# An antibody Fv against ribosomal protein L14E

The binder covers a patch of ribosomal protein L14E from Eubacteriales made up mainly of the end of a helix and the loop that follows it, with a neighbouring strand and the N-terminal segment at the edge. The structures and binding effects described here are plausible estimates from computation, and none has been measured.

Target sequence: MAEYKVGSLVRSLAGHDKDSFFIITEETPEYVYLSDGKLRPVEKPKKKKKKHVQPTHFSEAGLTEAILAGRPTVNEEIRLFIRNWKKEREI

Starting Fv: VH: QVQLVQSGAEVKKPGASVKLSCKASGYDSTNYTIHWVRQAPGQSLEWLGWIHMGYDVPQYSQKFQDRVTITRDTSARTSYMELSSLRSGDTAVYFCARVEIGTGLLIMEYWGKGTLVTVSS VL: DIQMTQSPDSLAVSLGERATINCKSSQSLYDSGNQKNYLAWYQQKPGQPPKVLIYWASTRFSGVPDRFSASGSGTDFTLTISSLQAADVAVYYCHQSFSKSWTFGQGTKVEIK

Predicted complex (target, then binder):
């Protein structure tokens, strides 16, 4: 589904990281690969079943491009996106 | 084993366009990019741009962005590069190369053999 | 765009001797977040596509002989062939993958003296 596309922000629904926010860096039919740009950088993503994450329906085209290109700065961009998104919503 | 098979040589007149293909085999993932690189006779390598094979999100060299279009057909595992308004300076071998995104290396690990494009009046 | 300048443009070295190629970028290629320089070296023989020798400035790619070594950080990088063999006659390119637009150096032709 389009809601699990690369560059989308999701919330974890299960596990020790429940309620944490991540960016999808890769999608397969059953799974998503998740990064927060710090504990889970794009080179060490967390693999989760789609049913264990909640889509937020927020993304940014520039971040999607950075992820798809594999740009070196992508972890910093992910951290900034999540931080700003949370700040705007007072989370 | 990943292999990149490129389309055959082309001879074109100035002002024409050319569309080259690059078909990937030996791997079923779409989490990779195809880069296009050209080399004029006796000259350096010149990067043209790339496209991700899972998404239609190309990036272009600023030098070529007005004349180059890079596309993909995911089901055919094929990238296309079209260069318009050809001139004699576009005579070159055009390579495609594959970059595996998940490795983080950011290297052109697999290369096609190249396609010669000759532009002459 | 990041400009990549190699020196020398051509180099003639006797078999078994050391060949040294330098590459300078107009901007730093170092990413402090992952502590890597996004600089690679490619070898190209006549009639062939390039092939990667070195990535992250100093790491040999799989199958590359250990007579190839590389060093450098930031803007200054060096490729060394410790004992030149006939098979090493080629053009060598440095390449940056740090920015959105990738660029190659102009190449260094290595020949047997």

Residues are numbered sequentially along each chain, without a standard antibody scheme. In the starting model, the heavy chain lies over target Leu68, Ala69 and Gly70 and reaches out to Val6 and Glu26. The light chain meets target Arg71 and Pro72. Each mutant is built from and compared with the parent, meaning the best design up to that point.

## 1. Heavy-chain Leu106Gly and light-chain Ser97Ala

Together, the Leu106Gly and Ser97Ala replacements are predicted to reduce affinity sharply. In the parent, Leu106 of CDR-H3 rests against target Gly70 and Pro72, while Ser97 of CDR-L3 only grazes Pro72. The mutant cannot be placed reliably on the target, so its contacts are unknown. Glycine removes a hydrophobic side chain and loosens the backbone, which makes it the likelier cause, but this pair alone cannot show that. The parent is kept.

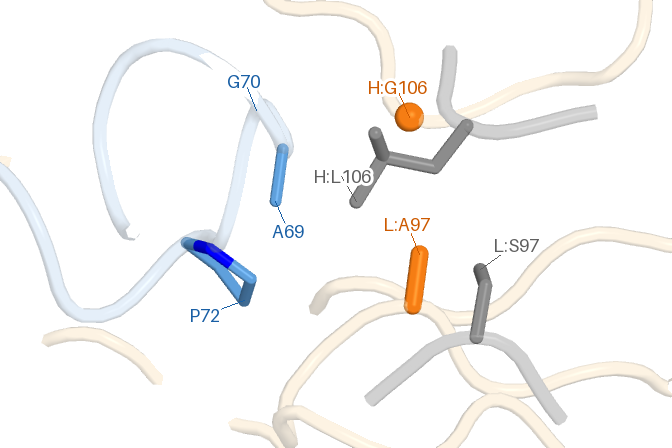
Heavy-chain Leu106Gly and light-chain Ser97Ala near target Ala69, Gly70 and Pro72, with old side chains in gray, new ones in orange and target residues in blue. Throughout, dashed lines are the polar contacts of just the one model drawn; the discussion ignores those that don't recur across predictions.

## 2. Heavy-chain Thr103Gly

The model estimates that Thr103Gly leaves binding about the same. Although this position is in CDR-H3, neither threonine nor glycine makes a lasting contact with the target, so the side chain seems dispensable. The replacement is not carried forward.

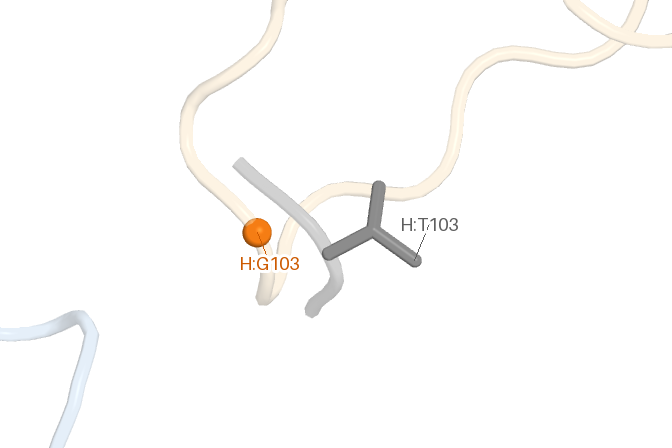
Heavy-chain Thr103Gly, with no target residue near enough to be drawn.

## 3. Heavy-chain Thr33Asn and Ile101Trp

The Thr33Asn and Ile101Trp mutant appears in the model to bind more strongly than the parent. Thr33 of CDR-H1 only brushes target Leu68, whereas Asn33 hydrogen-bonds to its backbone. In CDR-H3, Ile101 lies against target Ala69 and Gly70; Trp101 instead packs on Leu68 and hydrogen-bonds to the backbone of Ile67 and Leu68. Heavy-chain Asn31 loses its packing on target Glu26.

The last turn of a helix exposes carbonyl groups that lack partners within the helix, and both the asparagine amide and the indole NH can donate to such groups. This may explain the gain, though the credit cannot be divided between them. Both replacements enter the parent.

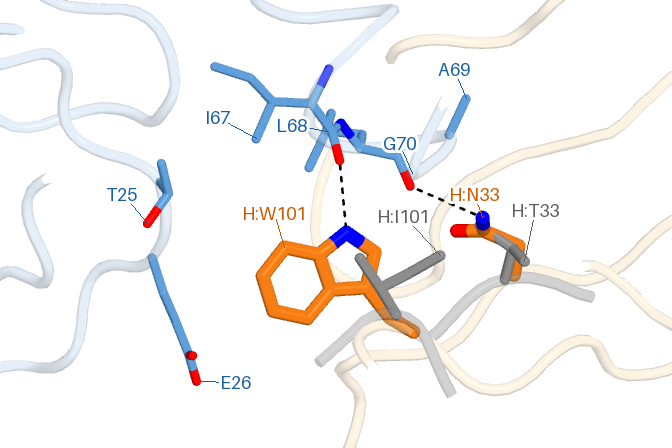
Heavy-chain Thr33Asn and Ile101Trp beside target Glu26, Ile67, Leu68, Ala69 and Gly70.

## 4. Heavy-chain Leu106Gln

In predicted binding, the Leu106Gln mutant is impaired. Leucine spans target Gly70 and Pro72, but glutamine keeps only the contact with Gly70. A proline ring offers a nonpolar surface and no backbone NH, so a polar amide is probably a poor substitute here. Leu106 stays.

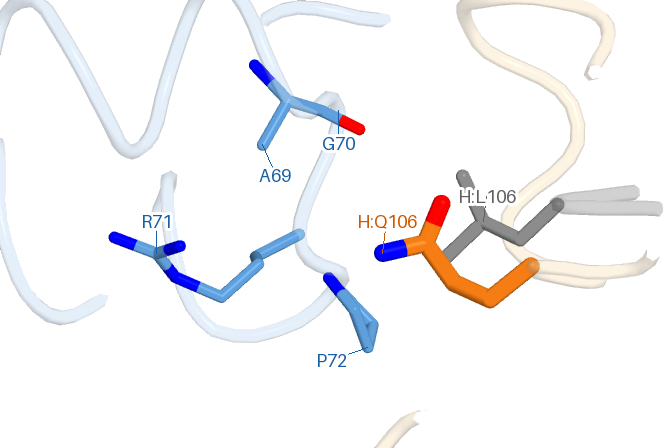
Heavy-chain Leu106Gln against the target stretch from Ala69 to Pro72.

## 5. Light-chain Asp31Asn and Tyr38Asp

With Asp31Asn and Tyr38Asp, binding is tentatively predicted to fall steeply. Both original CDR-L1 residues pack on target Pro72. Asn31 only skims Pro72 and Thr73, and Asp38 has no stable contact. Heavy-chain Leu106 also leaves target Gly70 and Pro72, and light-chain Lys100 leaves target Arg71.

New contacts form, from heavy-chain Trp101 to Gly70, light-chain Asn34 to Pro72 and the backbone of light-chain Ser97 to Arg71, but they apparently do not compensate. Exchanging an aromatic ring for a short carboxylate is the more drastic change, although either replacement could contribute. Neither is kept.

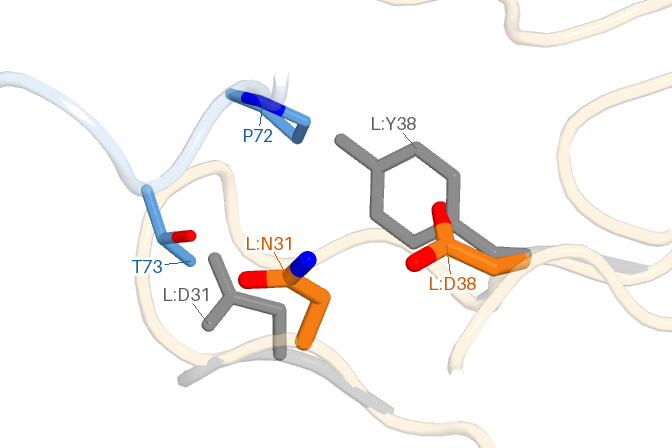
Light-chain Asp31Asn and Tyr38Asp near target Pro72 and Thr73, with the parent laid onto the mutant's pose.

## 6. Light-chain Tyr38Pro and Ser97Trp

The Tyr38Pro and Ser97Trp replacements are expected to weaken affinity greatly. Pro38 loses the tyrosine's packing on target Pro72, and Trp97, for all its size, finds no lasting contact where serine had a marginal one. Heavy-chain Leu106 also loses Pro72, while heavy-chain Gln59 gains a hydrogen bond to target Glu65. The pocket around Pro72 seems to come apart, whether from the missing ring, the added bulk or both. The parent stands.

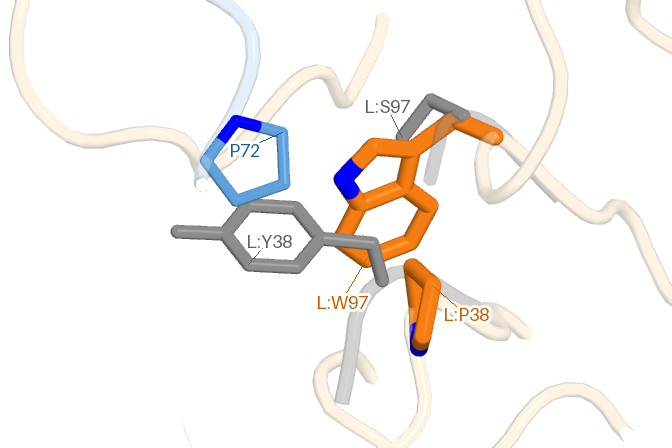
Light-chain Tyr38Pro and Ser97Trp around target Pro72.

## 7. Heavy-chain Leu106Ile and light-chain Lys100Glu

The model estimates that Leu106Ile with Lys100Glu greatly diminishes binding. In the parent, Leu106 covers target Gly70 and Pro72, and Lys100 of CDR-L3 lies along target Arg71 despite their shared positive charge. Isoleucine keeps the hydrophobic character with different branching, and glutamate offers arginine an opposite charge. Even so, no dependable bound arrangement emerges, leaving no contacts to show which replacement is responsible. Both are dropped.

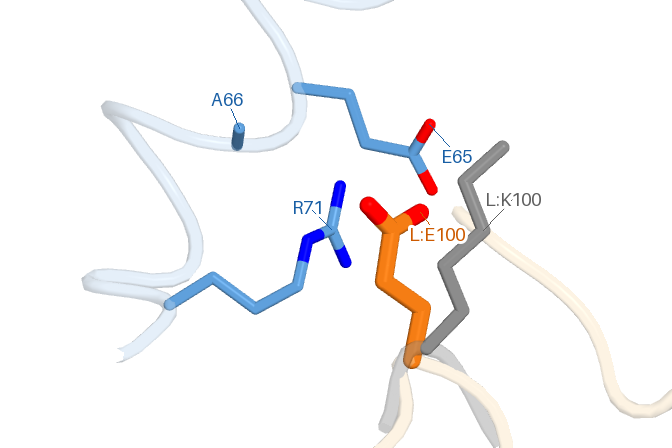
Light-chain Lys100Glu near target Glu65, Ala66 and Arg71, with the mutant laid onto the parent's pose.

## 8. Heavy-chain Asn33Leu and Val57His

The Asn33Leu and Val57His mutant seems, by prediction, to bind far less strongly than the parent. Both original residues engage target Leu68, Asn33 through a backbone hydrogen bond and Val57 of CDR-H2 through packing. Leucine's side chain cannot make that bond, and histidine is bulkier and more polar than valine. Either could upset the fit at the helix end, but the mutant's position is too uncertain to tell. Asn33 and Val57 remain.

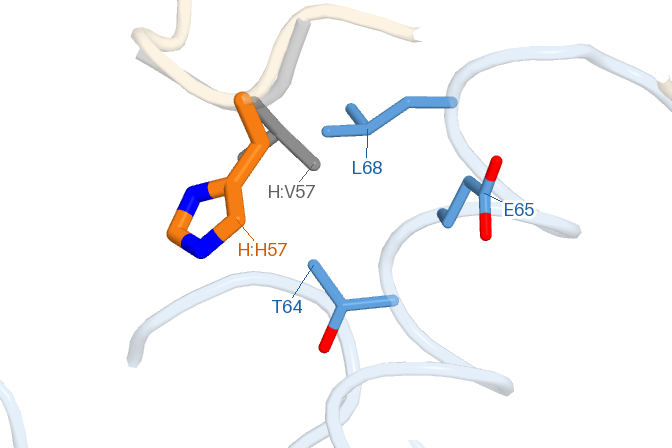
Heavy-chain Val57His near target Thr64, Glu65 and Leu68, with the mutant laid onto the parent's pose.

## 9. Light-chain Tyr38Leu

As modelled, binding of the Tyr38Leu mutant is severely impaired. Tyr38 packs on target Pro72, and with leucine in its place the model finds no convincing complex. This single replacement isolates the position and suggests that hydrophobicity alone is insufficient. Aromatic faces pair well with proline rings, and the tyrosine may also support the neighbouring binder loops. Tyr38 is retained.

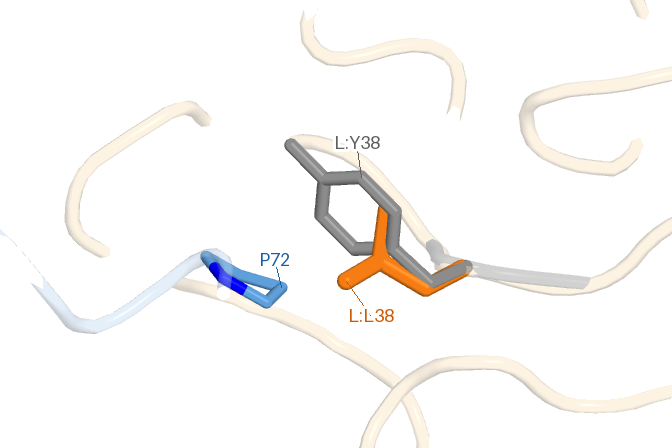
Light-chain Tyr38Leu beside target Pro72, with the mutant laid onto the parent's pose.

## 10. Light-chain Asp31Glu

After Asp31Glu, computed binding is tentatively improved. Aspartate and glutamate both pack on target Pro72, so the contacts do not explain the gain. The extra methylene may allow a better fit against the ring while preserving the charge. Glu31 joins the parent.

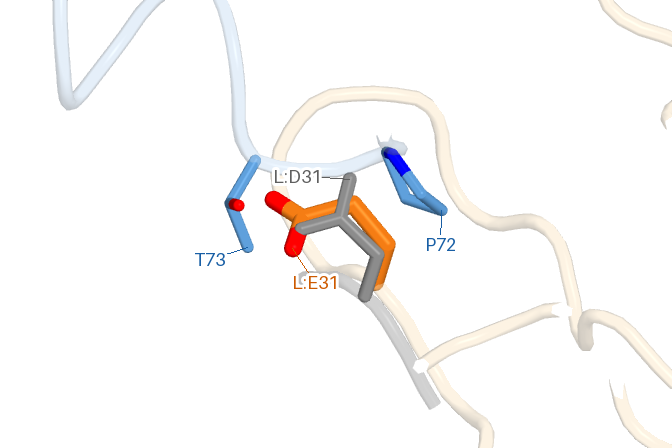
Light-chain Asp31Glu next to target Pro72 and Thr73.

## 11. Light-chain Lys100Glu

The Lys100Glu replacement on its own is predicted to reduce affinity sharply. Glutamate keeps the packing on target Arg71 and adds a salt bridge to it, while heavy-chain Trp101 picks up target Thr25. These contacts look favorable and do not account for the loss. Exposed salt bridges often contribute little, and lysine may have a role that its contacts do not reveal. The result suggests that Lys100Glu could have been enough to damage mutant 7. Lys100 stays.

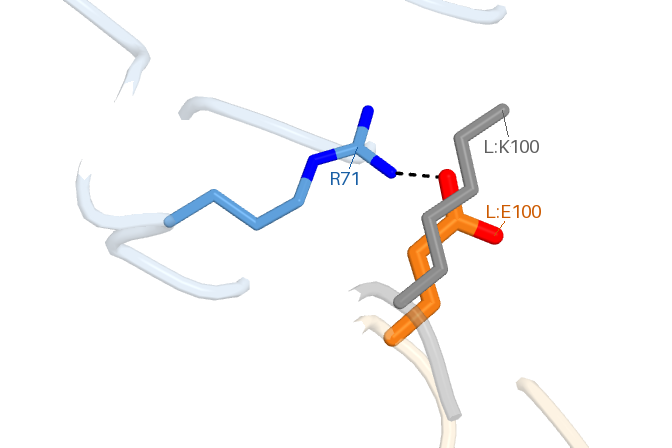
Light-chain Lys100Glu beside target Arg71.

## 12. Light-chain Ser97Ala

By the model's estimate, Ser97Ala makes no real difference to binding. Both small side chains sit at the margin of target Pro72, so the hydroxyl appears unimportant. This points to heavy-chain Leu106Gly as the main cause of the loss in mutant 1, although that mutant had an earlier parent. Serine is kept.

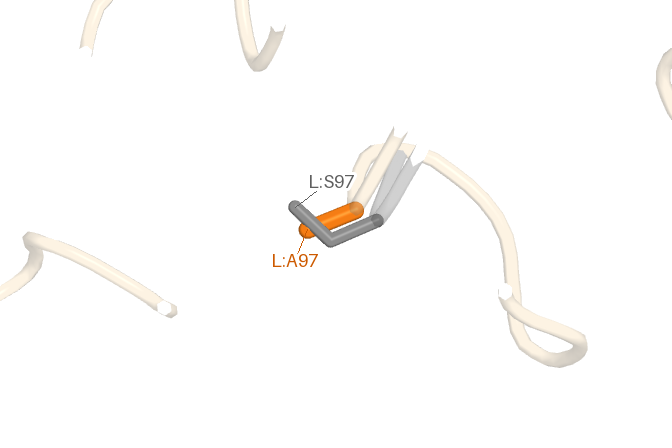
Light-chain Ser97Ala, with no target residue within drawing range.

## 13. Heavy-chain Pro58Ala and light-chain Phe98Tyr

The Pro58Ala and Phe98Tyr mutant looks likely, in the model, to bind more strongly than the parent. Phe98 of CDR-L3 packs on target Pro72, and Tyr98 keeps that contact while extending to Thr73. Position 58 in CDR-H2 has no lasting target contact with either residue. The tyrosine's longer reach is the visible explanation, but removing a proline could also let CDR-H2 settle differently, and neither replacement is tested alone. Both enter the parent.

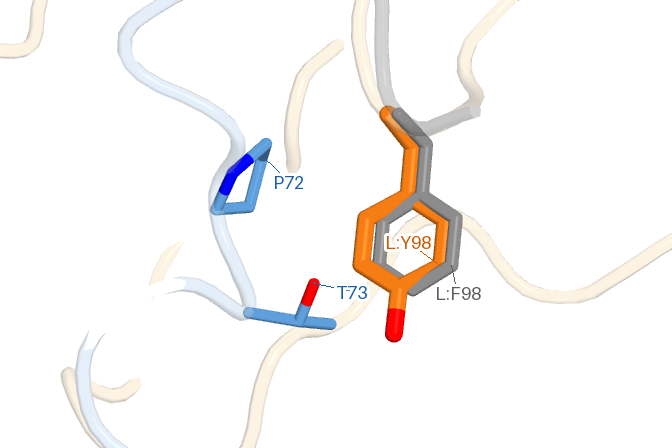
Light-chain Phe98Tyr against target Pro72 and Thr73.

## 14. Heavy-chain Trp101Leu

For the Trp101Leu mutant, predicted binding is impaired. In this parent, Trp101 packs on target Glu26 and Leu68 and hydrogen-bonds to the backbone of Ile67. Leucine keeps only the Leu68 contact. Elsewhere, heavy-chain Val57 loses target Glu65, heavy-chain Tyr55 gains a hydrogen bond to target Glu27, and light-chain Lys100 comes close to the like charge of target Arg71. The indole's breadth and hydrogen-bond donor probably both matter. Trp101 is retained.

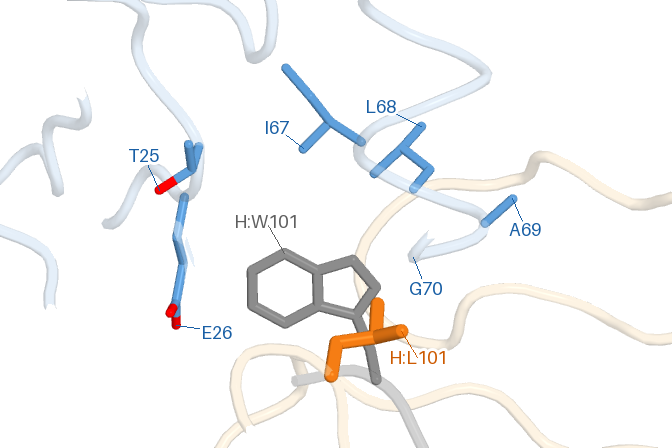
Heavy-chain Trp101Leu among target Thr25, Glu26, Ile67 and Leu68.

## 15. Light-chain Glu31Arg and Tyr38Val

Following Glu31Arg and Tyr38Val, binding is tentatively estimated to be much reduced. Glu31 packs on target Pro72 but sits near the like charge of target Glu76. Arg31 removes that pairing, keeps the packing and hydrogen-bonds to the Pro72 backbone. Val38 still touches Pro72, and light-chain Lys100 again approaches the positive charge of target Arg71.

The contacts give little reason for so large a loss. Given mutant 9, the missing aromatic ring is the natural suspect, although arginine is not tested separately. Neither replacement is kept.

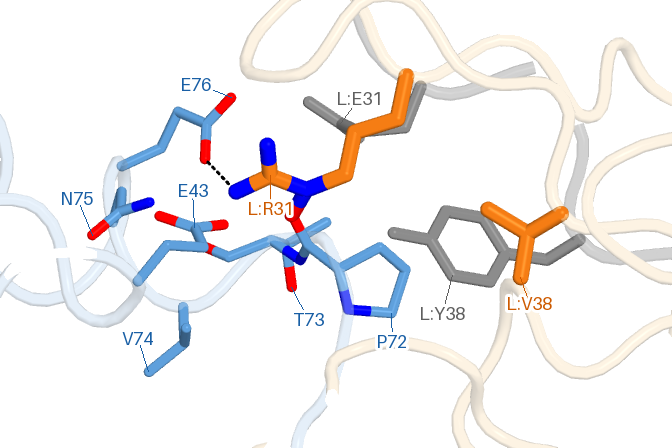
Light-chain Glu31Arg and Tyr38Val near target Pro72, Thr73 and Glu76.

## The best design

The best design overall is mutant 13, which carries heavy-chain Thr33Asn, Pro58Ala and Ile101Trp with light-chain Asp31Glu and Phe98Tyr. It is predicted to bind far better than the starting Fv, and its interface is modelled with confidence.

Final Fv: VH: QVQLVQSGAEVKKPGASVKLSCKASGYDSTNYNIHWVRQAPGQSLEWLGWIHMGYDVAQYSQKFQDRVTITRDTSARTSYMELSSLRSGDTAVYFCARVEWGTGLLIMEYWGKGTLVTVSS VL: DIQMTQSPDSLAVSLGERATINCKSSQSLYESGNQKNYLAWYQQKPGQPPKVLIYWASTRFSGVPDRFSASGSGTDFTLTISSLQAADVAVYYCHQSYSKSWTFGQGTKVEIK

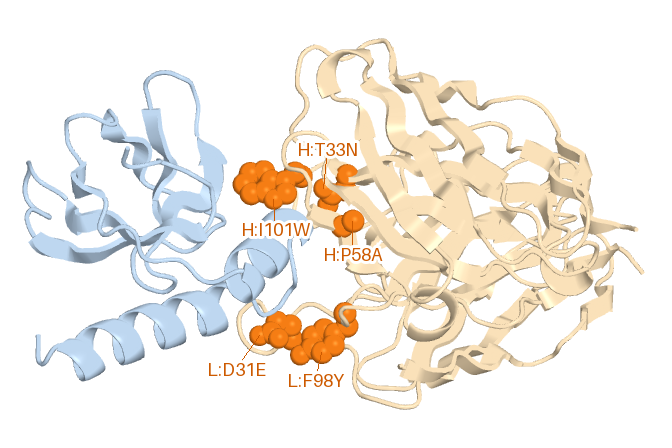
The whole final complex, with the target in pale blue, the binder in pale orange and side chains that differ from the start as orange spheres.

## What the target wants from a binder

At the helix end around target Ile67 and Leu68, the predictions favor hydrogen-bond donors set among hydrophobic side chains. Heavy-chain Trp101 and Asn33 bond to the backbone, while heavy-chain Trp50, His52, Tyr55 and Val57 surround the Leu68 side chain. Tyr55 also reaches target Val6, and heavy-chain Gln59 bonds to target Glu65 and Arg71. Of these positions, only 101 is tested alone, and there tryptophan is preferred to leucine.

Around target Pro72, the predictions favor a close-fitting pocket, with tyrosine at light-chain 38, leucine at heavy-chain 106, an aromatic ring at light-chain 98, and glutamate over aspartate at light-chain 31. Every mutant lacking Tyr38 or Leu106 fares worse, so smaller or nonaromatic residues at 38, and glycine or glutamine at 106, are best avoided.

Pairing charges by eye is a poor guide here. Beside target Arg71, the predictions strongly prefer lysine at light-chain 100 to a salt-bridging glutamate. Heavy-chain 103 and light-chain 97 tolerate smaller side chains, but with no predicted gain.